# Redesigning a nanobody against antibiotic biosynthesis monooxygenase

The target is antibiotic biosynthesis monooxygenase from Micromonosporaceae: MAFIQIIEYQTDQPDAVQALADQMRSESEASGTAPRFTTLVRGKDRDKANSYVTIVEFPTYADAEASNDDPQVQAFAAAMQNLATAPPRFLNLDVIDRYPA

The starting nanobody, numbered sequentially along its chain, is: QVQLVESGGGSVQAGGSLRLSCAASGQLSSYAAVGWFRQAPGKEREGVAALIPNYDVAYYADSVKGRFTVSLDNAKNTVYLQMNSLKPEDTALYYCAAREPGGSYRPGFEDFDYWGQGTQVTVSA

Folding the sequences together gives this model.
Amino acid sequence: MAFIQIIEYQTDQPDAVQALADQMRSESEASGTAPRFTTLVRGKDRDKANSYVTIVEFPTYADAEASNDDPQVQAFAAAMQNLATAPPRFLNLDVIDRYPA
Amino acid sequence: QVQLVESGGGSVQAGGSLRLSCAASGQLSSYAAVGWFRQAPGKEREGVAALIPNYDVAYYADSVKGRFTVSLDNAKNTVYLQMNSLKPEDTALYYCAAREPGGSYRPGFEDFDYWGQGTQVTVSA
Repeated sequence: MAFIQIIEYQTDQPDAVQALADQMRSESEASGTAPRFTTLVRGKDRDKANSYVTIVEFPTYADAEASNDDPQVQAFAAAMQNLATAPPRFLNLDVIDRYPA
Repeated sequence: QVQLVESGGGSVQAGGSLRLSCAASGQLSSYAAVGWFRQAPGKEREGVAALIPNYDVAYYADSVKGRFTVSLDNAKNTVYLQMNSLKPEDTALYYCAAREPGGSYRPGFEDFDYWGQGTQVTVSA
């Protein structure tokens, strides 16, 4: 069963967060290692100032759990402690329907 | 613990440039953030620019964005602040600082642990 995590965070430094995300993507591509997630989307909340959302989909919940132990994911989370103004909020969703399939 | 020694301060006319250096006794790459602060006479110390080692990711106070650049040379264990288009309001004592890894969220320029003695920058009108 596919799993979606929604990560809401706030930052006064959105360009630095983008650079961090870009660097992580570049390192993953250079290593040739496929990401555990199937989709990752980042957006800016239109209704809340300085508020951003990452939506990430994994093939299974087990894949999401495994990614939490990846050193690069842990390093990204540690770097975000310098950039986010508060701990992120998480929504953890089992996918129950998808359209289009 | 790290010892930090700043250099490169001096006097310059408005519109000029200076580069500050901060030599460290320990590996800066092991710290959560490394950066620069300043304190003008009669004002509180404020963050200027910082970077996250190993990610080559920097962030800046709004007042210096586009004019100042922070960078790290890991081989020399030295952090730099390139200051361009200097203004009289940039006049201050500039400090190098480093933050220990770990702990709860400490955004931007809060809770830096190690500090240098500072280097003076004076910008004449």

All structures and effects on binding described here come from computation rather than experiment.

## Position 55 and the CDR3 loop

The first candidate makes p.Tyr55Ile in the binder's CDR2. The starting design, our initial reference, has no reliable pose, so the tyrosine has no known contacts. The predicted outcome is a loss of binding. The isoleucine version also fails to settle on the target, leaving no contacts to explain the decline.

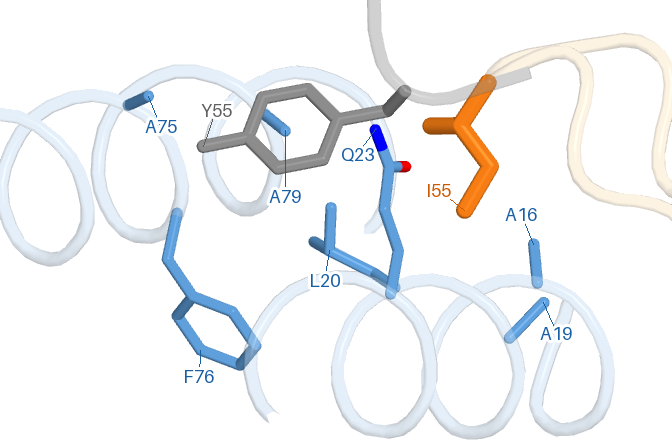
Replacement p.Tyr55Ile near target Leu20, Gln23 and Phe76, with the old side chain gray, the new one orange and target residues blue. Dashes in these pictures mark polar contacts in a single prediction; the text counts only contacts that most of the models share.

Next, p.Tyr55Leu/p.Tyr105Asn/p.Pro107Ala changes the same position and two in CDR3, all without known partners. With this combination, predicted binding weakens. The pose remains uncertain, and no single replacement can be blamed.

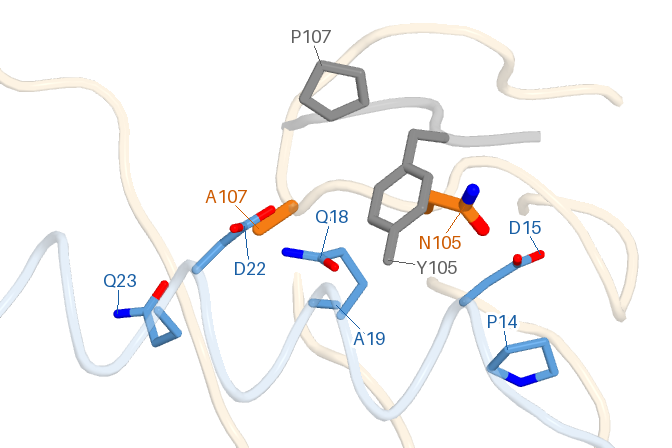
Replacements p.Tyr105Asn and p.Pro107Ala near target Asp15, Gln18 and Asp22, with the old binder laid onto the new pose.

Another candidate, p.Tyr55Phe/p.Pro101Phe/p.Gly102Ser, also alters CDR2 and CDR3 residues with no established contacts. If you make these replacements, predicted binding goes up sharply, and this becomes the reference. A defined pose appears: binder Phe55 nestles among the target's helical Leu20, Gln23, Ala75, Phe76 and Ala79, and its backbone hydrogen-bonds to Gln23. Binder Phe101 rests on target Ala78, while Ser102 has no lasting partner. Covering nonpolar surface with two rings plausibly helps, though the three replacements share the credit.

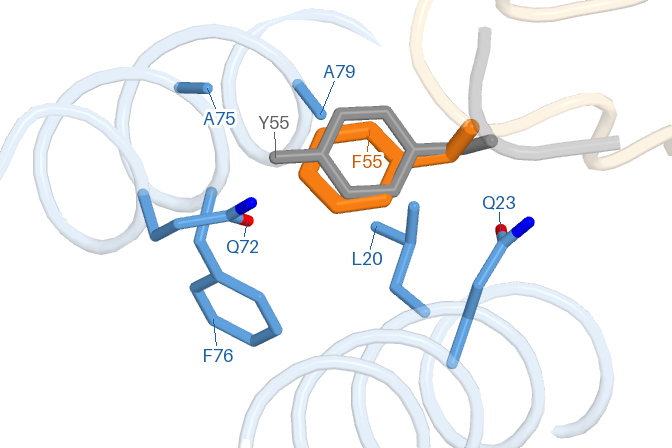
Replacement p.Tyr55Phe among target Leu20, Gln23, Ala75, Phe76 and Ala79.

## CDR3 and the target's helix end

Binder Arg99, in CDR3, hydrogen-bonds to target Asn82 near the end of a helix, and p.Arg99Ser shortens it. The computed outcome is a large loss of binding. The pose becomes unreliable, probably because serine cannot reach as far as arginine.

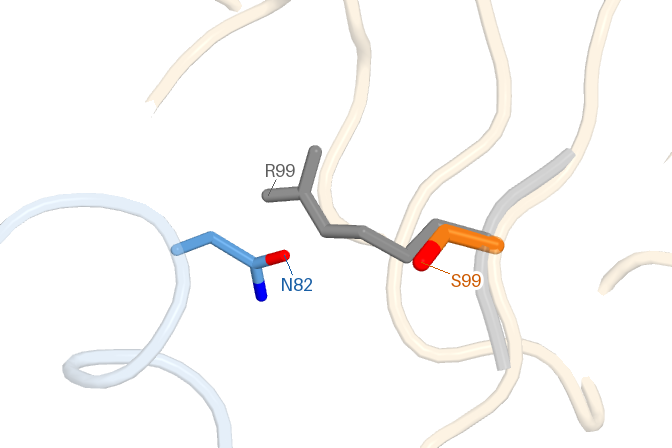
Replacement p.Arg99Ser near target Asn82, laid onto the reference pose.

Binder Tyr105 lies against target Met80 and Gln81 and the following loop's Ala84, Ala86, Pro87 and Pro88. With p.Tyr105Ala, modelled binding weakens greatly. No dependable pose remains, which suggests that a methyl group cannot cover the surface the ring did.

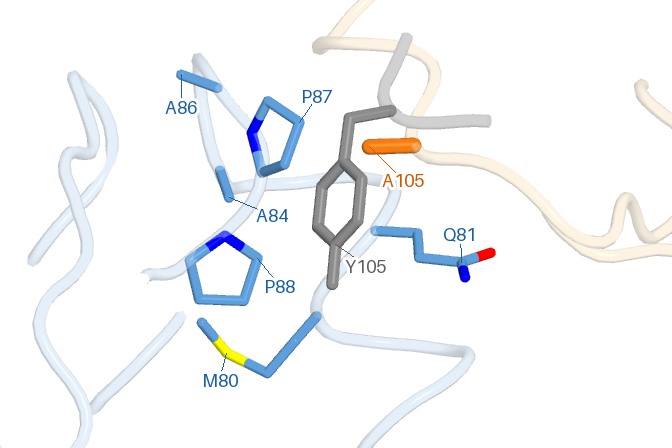
Replacement p.Tyr105Ala beside target Met80, Gln81, Ala84 and Pro87.

Replacement p.Tyr105Lys offers that same patch a long, charged side chain. If you make it, predicted binding drops steeply and the pose is lost. Length alone seems insufficient: lysine lacks the flat face that fits well against prolines.

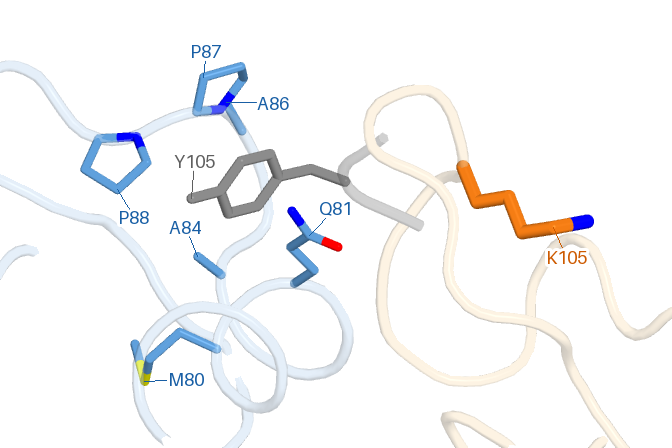
Replacement p.Tyr105Lys near target Met80, Ala86, Pro87 and Pro88, laid onto the reference pose.

## Both loops against the target's helices

In CDR2, binder Ile52 contacts target Ala79, Asn82 and Leu83. The expected outcome of p.Ile52Asn is a major loss of binding, with no clear placement on the target. Asparagine is similar in size but polar, and likely gives up water without adequate compensation beside the alanine and leucine.

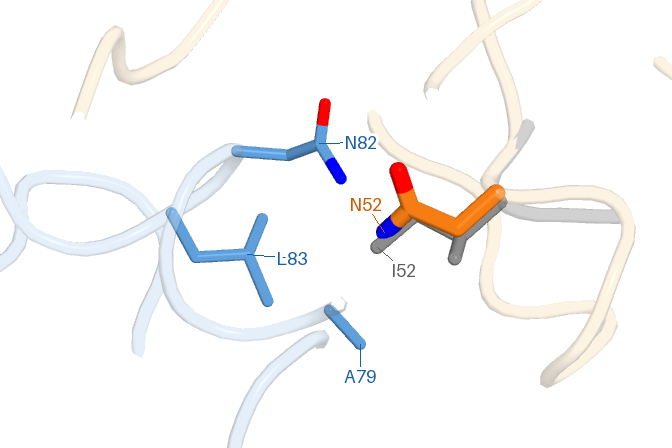
Replacement p.Ile52Asn near target Ala79, Asn82 and Leu83, laid onto the reference pose.

Binder Val57, also in CDR2, sits against Ala16, Ala19 and Leu20 on the target's other contacted helix. With p.Val57Ile, predicted binding weakens drastically. One added carbon is enough to leave the pose uncertain, perhaps because the fit is already tight.

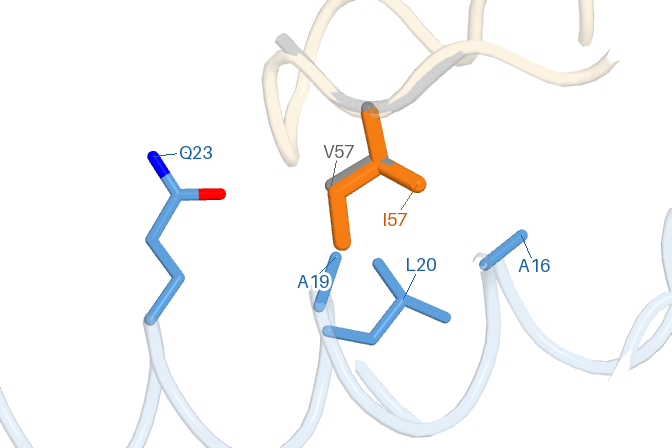
Replacement p.Val57Ile near target Ala16, Ala19 and Leu20, laid onto the reference pose.

Back in CDR3, p.Arg99Thr replaces the hydrogen-bond partner of target Asn82. If you make this change, computed binding falls heavily, and the binder has no settled position. Like serine, threonine carries a hydroxyl but is presumably too short.

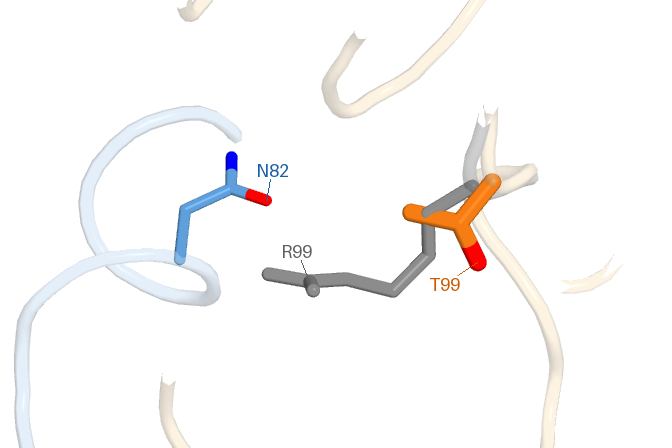
Replacement p.Arg99Thr near target Asn82, laid onto the reference pose.

Candidate p.Phe55Tyr/p.Tyr105Thr/p.Gly108Ala alters the binder's ring between the target helices, its ring on the target loop, and a CDR3 glycine whose backbone hydrogen-bonds to that of target Asn82. The predicted outcome is a large loss of binding, without a trustworthy pose. A buried hydroxyl, reduced packing or a constrained backbone could each contribute, and this candidate cannot separate them.

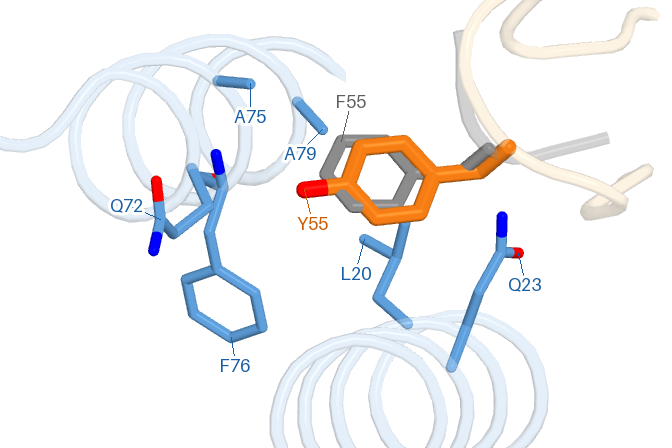
Replacement p.Phe55Tyr among target Leu20, Gln23, Ala75, Phe76 and Ala79.

Replacement p.Phe55Gln changes only the ring that meets target Leu20, Gln23, Ala75, Phe76 and Ala79. With it, modelled binding weakens severely and the pose is no longer defined. A flexible amide probably suits this mostly nonpolar site poorly.

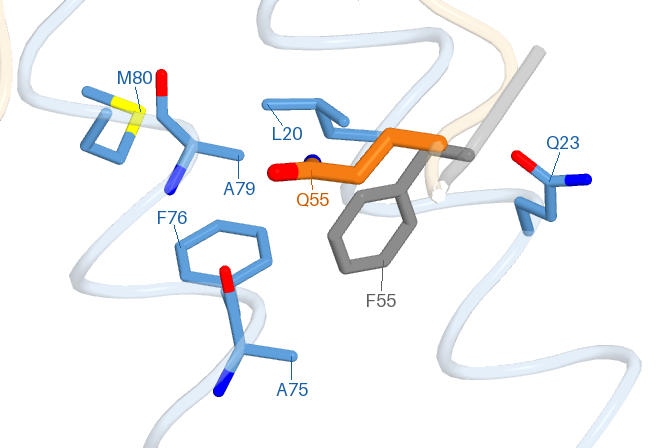
Replacement p.Phe55Gln near target Leu20, Gln23 and Phe76, laid onto the reference pose.

At the same site, p.Phe55Ile keeps the side chain hydrophobic. If you make it, predicted binding goes far down, again with no firm pose. Alongside the glutamine result, this suggests that the site needs phenylalanine's size and flat shape as well as its nonpolar character.

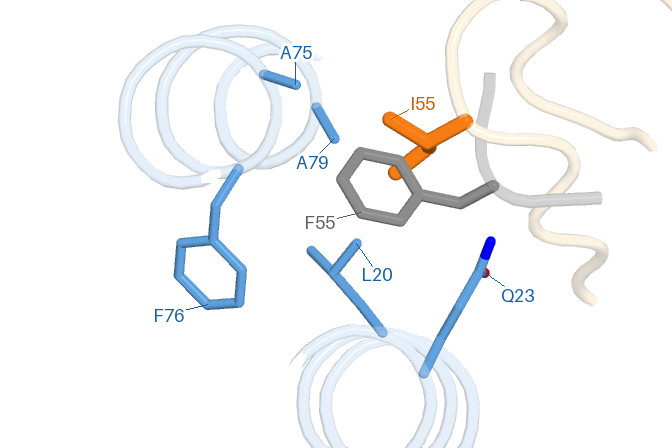
Replacement p.Phe55Ile among target Leu20, Gln23, Ala75, Phe76 and Ala79.

## Along the flanks of CDR2 and CDR3

Binder Asp56, in CDR2, only grazes target Gln23. The computed outcome of p.Asp56Glu is a gain in binding, making this the new reference. The glutamate keeps the negative charge but has no persistent target partner, so the contacts do not explain the gain.

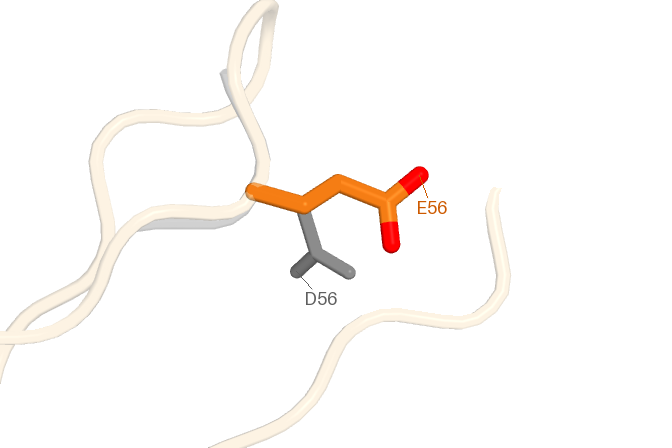
Replacement p.Asp56Glu, with no target residue close enough to draw.

On this background, binder Tyr105 still spans target Met80, Gln81, Ala84, Ala86, Pro87 and Pro88. With p.Tyr105Thr alone, predicted binding weakens. The pose survives, and threonine touches Ala84, Ala86 and Pro87 but misses the rest. As with alanine and lysine, the likely cost is losing the ring's broad coverage.

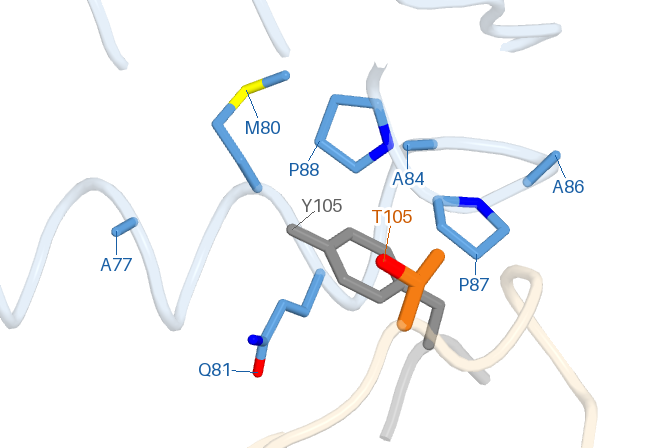
Replacement p.Tyr105Thr beside target Ala84, Ala86 and Pro87.

Binder Ala58, in CDR2, lightly brushes target Ala16. If you make p.Ala58Tyr, expected binding drops sharply and the pose becomes doubtful. So slight a contact does not account for this, although the bulky ring might disturb the loop beside binder Val57.

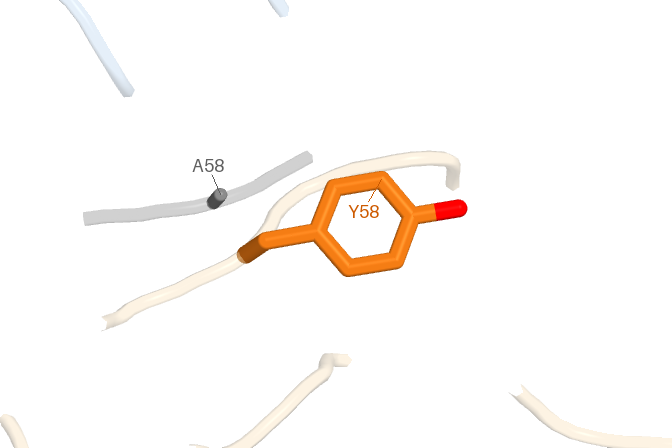
Replacement p.Ala58Tyr, with no target residue near enough to show.

Candidate p.Gly103Gln/p.Arg106Asn/p.Pro107Val reworks CDR3, where Gly103 skims target Gln81, Arg106 shares a backbone-to-backbone hydrogen bond with Gln81, and Pro107 leans on target Thr85. The predicted outcome is a large loss of binding. The binder shifts: its Gln103 and Asn106 find no stable partners, and Val107 lands on target Gln74 and Ala75. CDR2 suffers too, as Ile52 loses target Asn82 and Leu83, and Phe55 loses target Ala79. Replacing glycine and proline may reshape the loop, but the individual effects are unresolved.

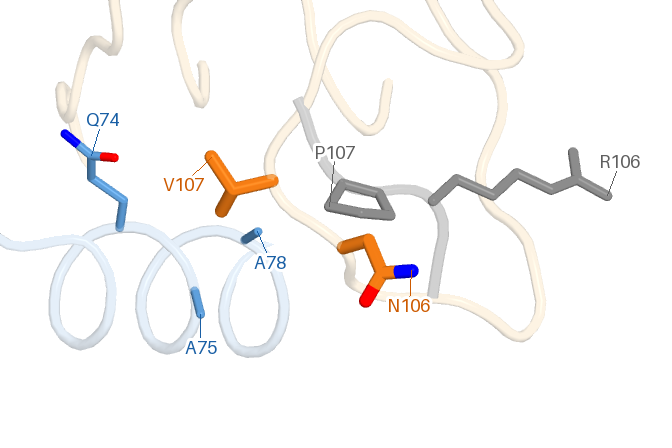
Replacements p.Pro107Val and p.Arg106Asn near target Gln74, Ala75 and Ala78, with the old binder laid onto the new pose.

Replacement p.Arg99Val puts a nonpolar residue where the binder hydrogen-bonds to target Asn82. With it, computed binding weakens greatly, leaving no credible pose. Serine, threonine and valine all lack arginine's reach and charge, so either property could matter.

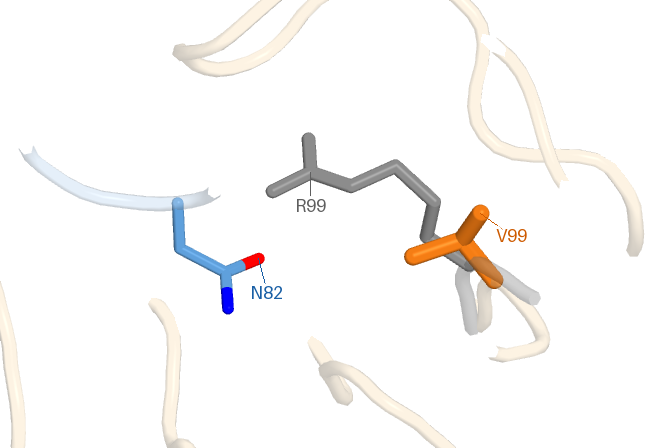
Replacement p.Arg99Val near target Asn82, laid onto the reference pose.

Binder Asn54, in CDR2, makes only glancing contact with target Ala75. If you make p.Asn54Arg, predicted binding goes up, and the replacement is kept. The arginine lies against Ala75 and forms a salt bridge with the target's helical Glu27, while binder Gly103 gains a backbone hydrogen bond to target Gln81. A long, positive side chain likely helps by reaching an acid that asparagine could not.

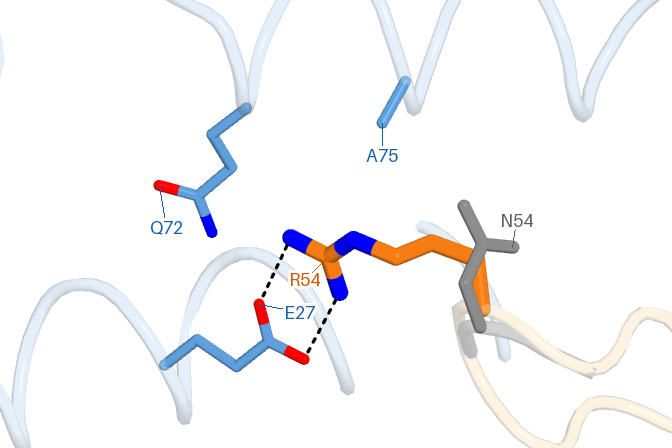
Replacement p.Asn54Arg with target Glu27, Gln72 and Ala75.

## The whole interface

The best design carries p.Asn54Arg/p.Tyr55Phe/p.Asp56Glu/p.Pro101Phe/p.Gly102Ser. It has a confidently modelled interface and is predicted to bind far better than the starting nanobody.

Its sequence is: QVQLVESGGGSVQAGGSLRLSCAASGQLSSYAAVGWFRQAPGKEREGVAALIPRFEVAYYADSVKGRFTVSLDNAKNTVYLQMNSLKPEDTALYYCAAREFSGSYRPGFEDFDYWGQGTQVTVSA

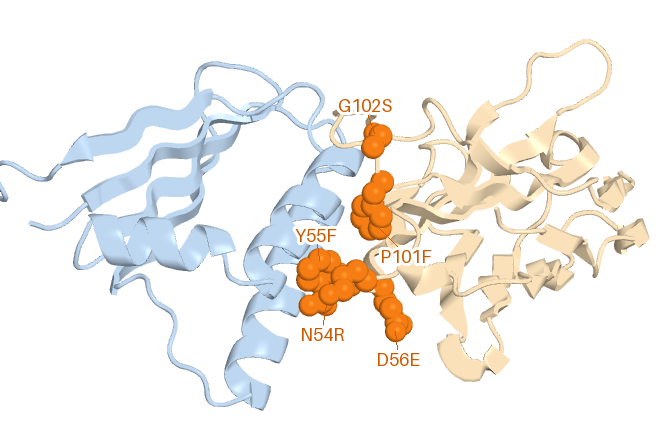
The final complex, with the target pale blue, the binder pale orange and side chains that differ from the start as orange spheres.

The predictions favor a binder whose CDR2 fits nonpolar side chains closely against the target's helices: phenylalanine at 55 between target Leu20 and Phe76, isoleucine at 52 against Ala79 and Leu83, and valine at 57 against Ala16, Ala19 and Leu20. Beside these, they favor arginine at 54 to pair with target Glu27 and, for reasons unclear, glutamate at 56.

In CDR3, they favor arginine at 99 to reach target Asn82 and a broad tyrosine ring at 105 across the target's Ala84 to Pro88 loop. Binder Gly103, Arg106 and Gly108 add backbone hydrogen bonds to target Gln81 and Asn82, as does CDR1's Ala32 to Asn82. Binder Tyr59 on target Gln13 and Leu83, Phe101 on Ala78, and Pro107 on Thr85 complete the packing, though none was varied alone.

The predictions argue against polar amides at binder positions 52 and 55, nonaromatic residues at 55 and 105, short side chains at 99, extra bulk at 57 and 58, and wholesale changes to the CDR3 stretch that follows the target's backbone.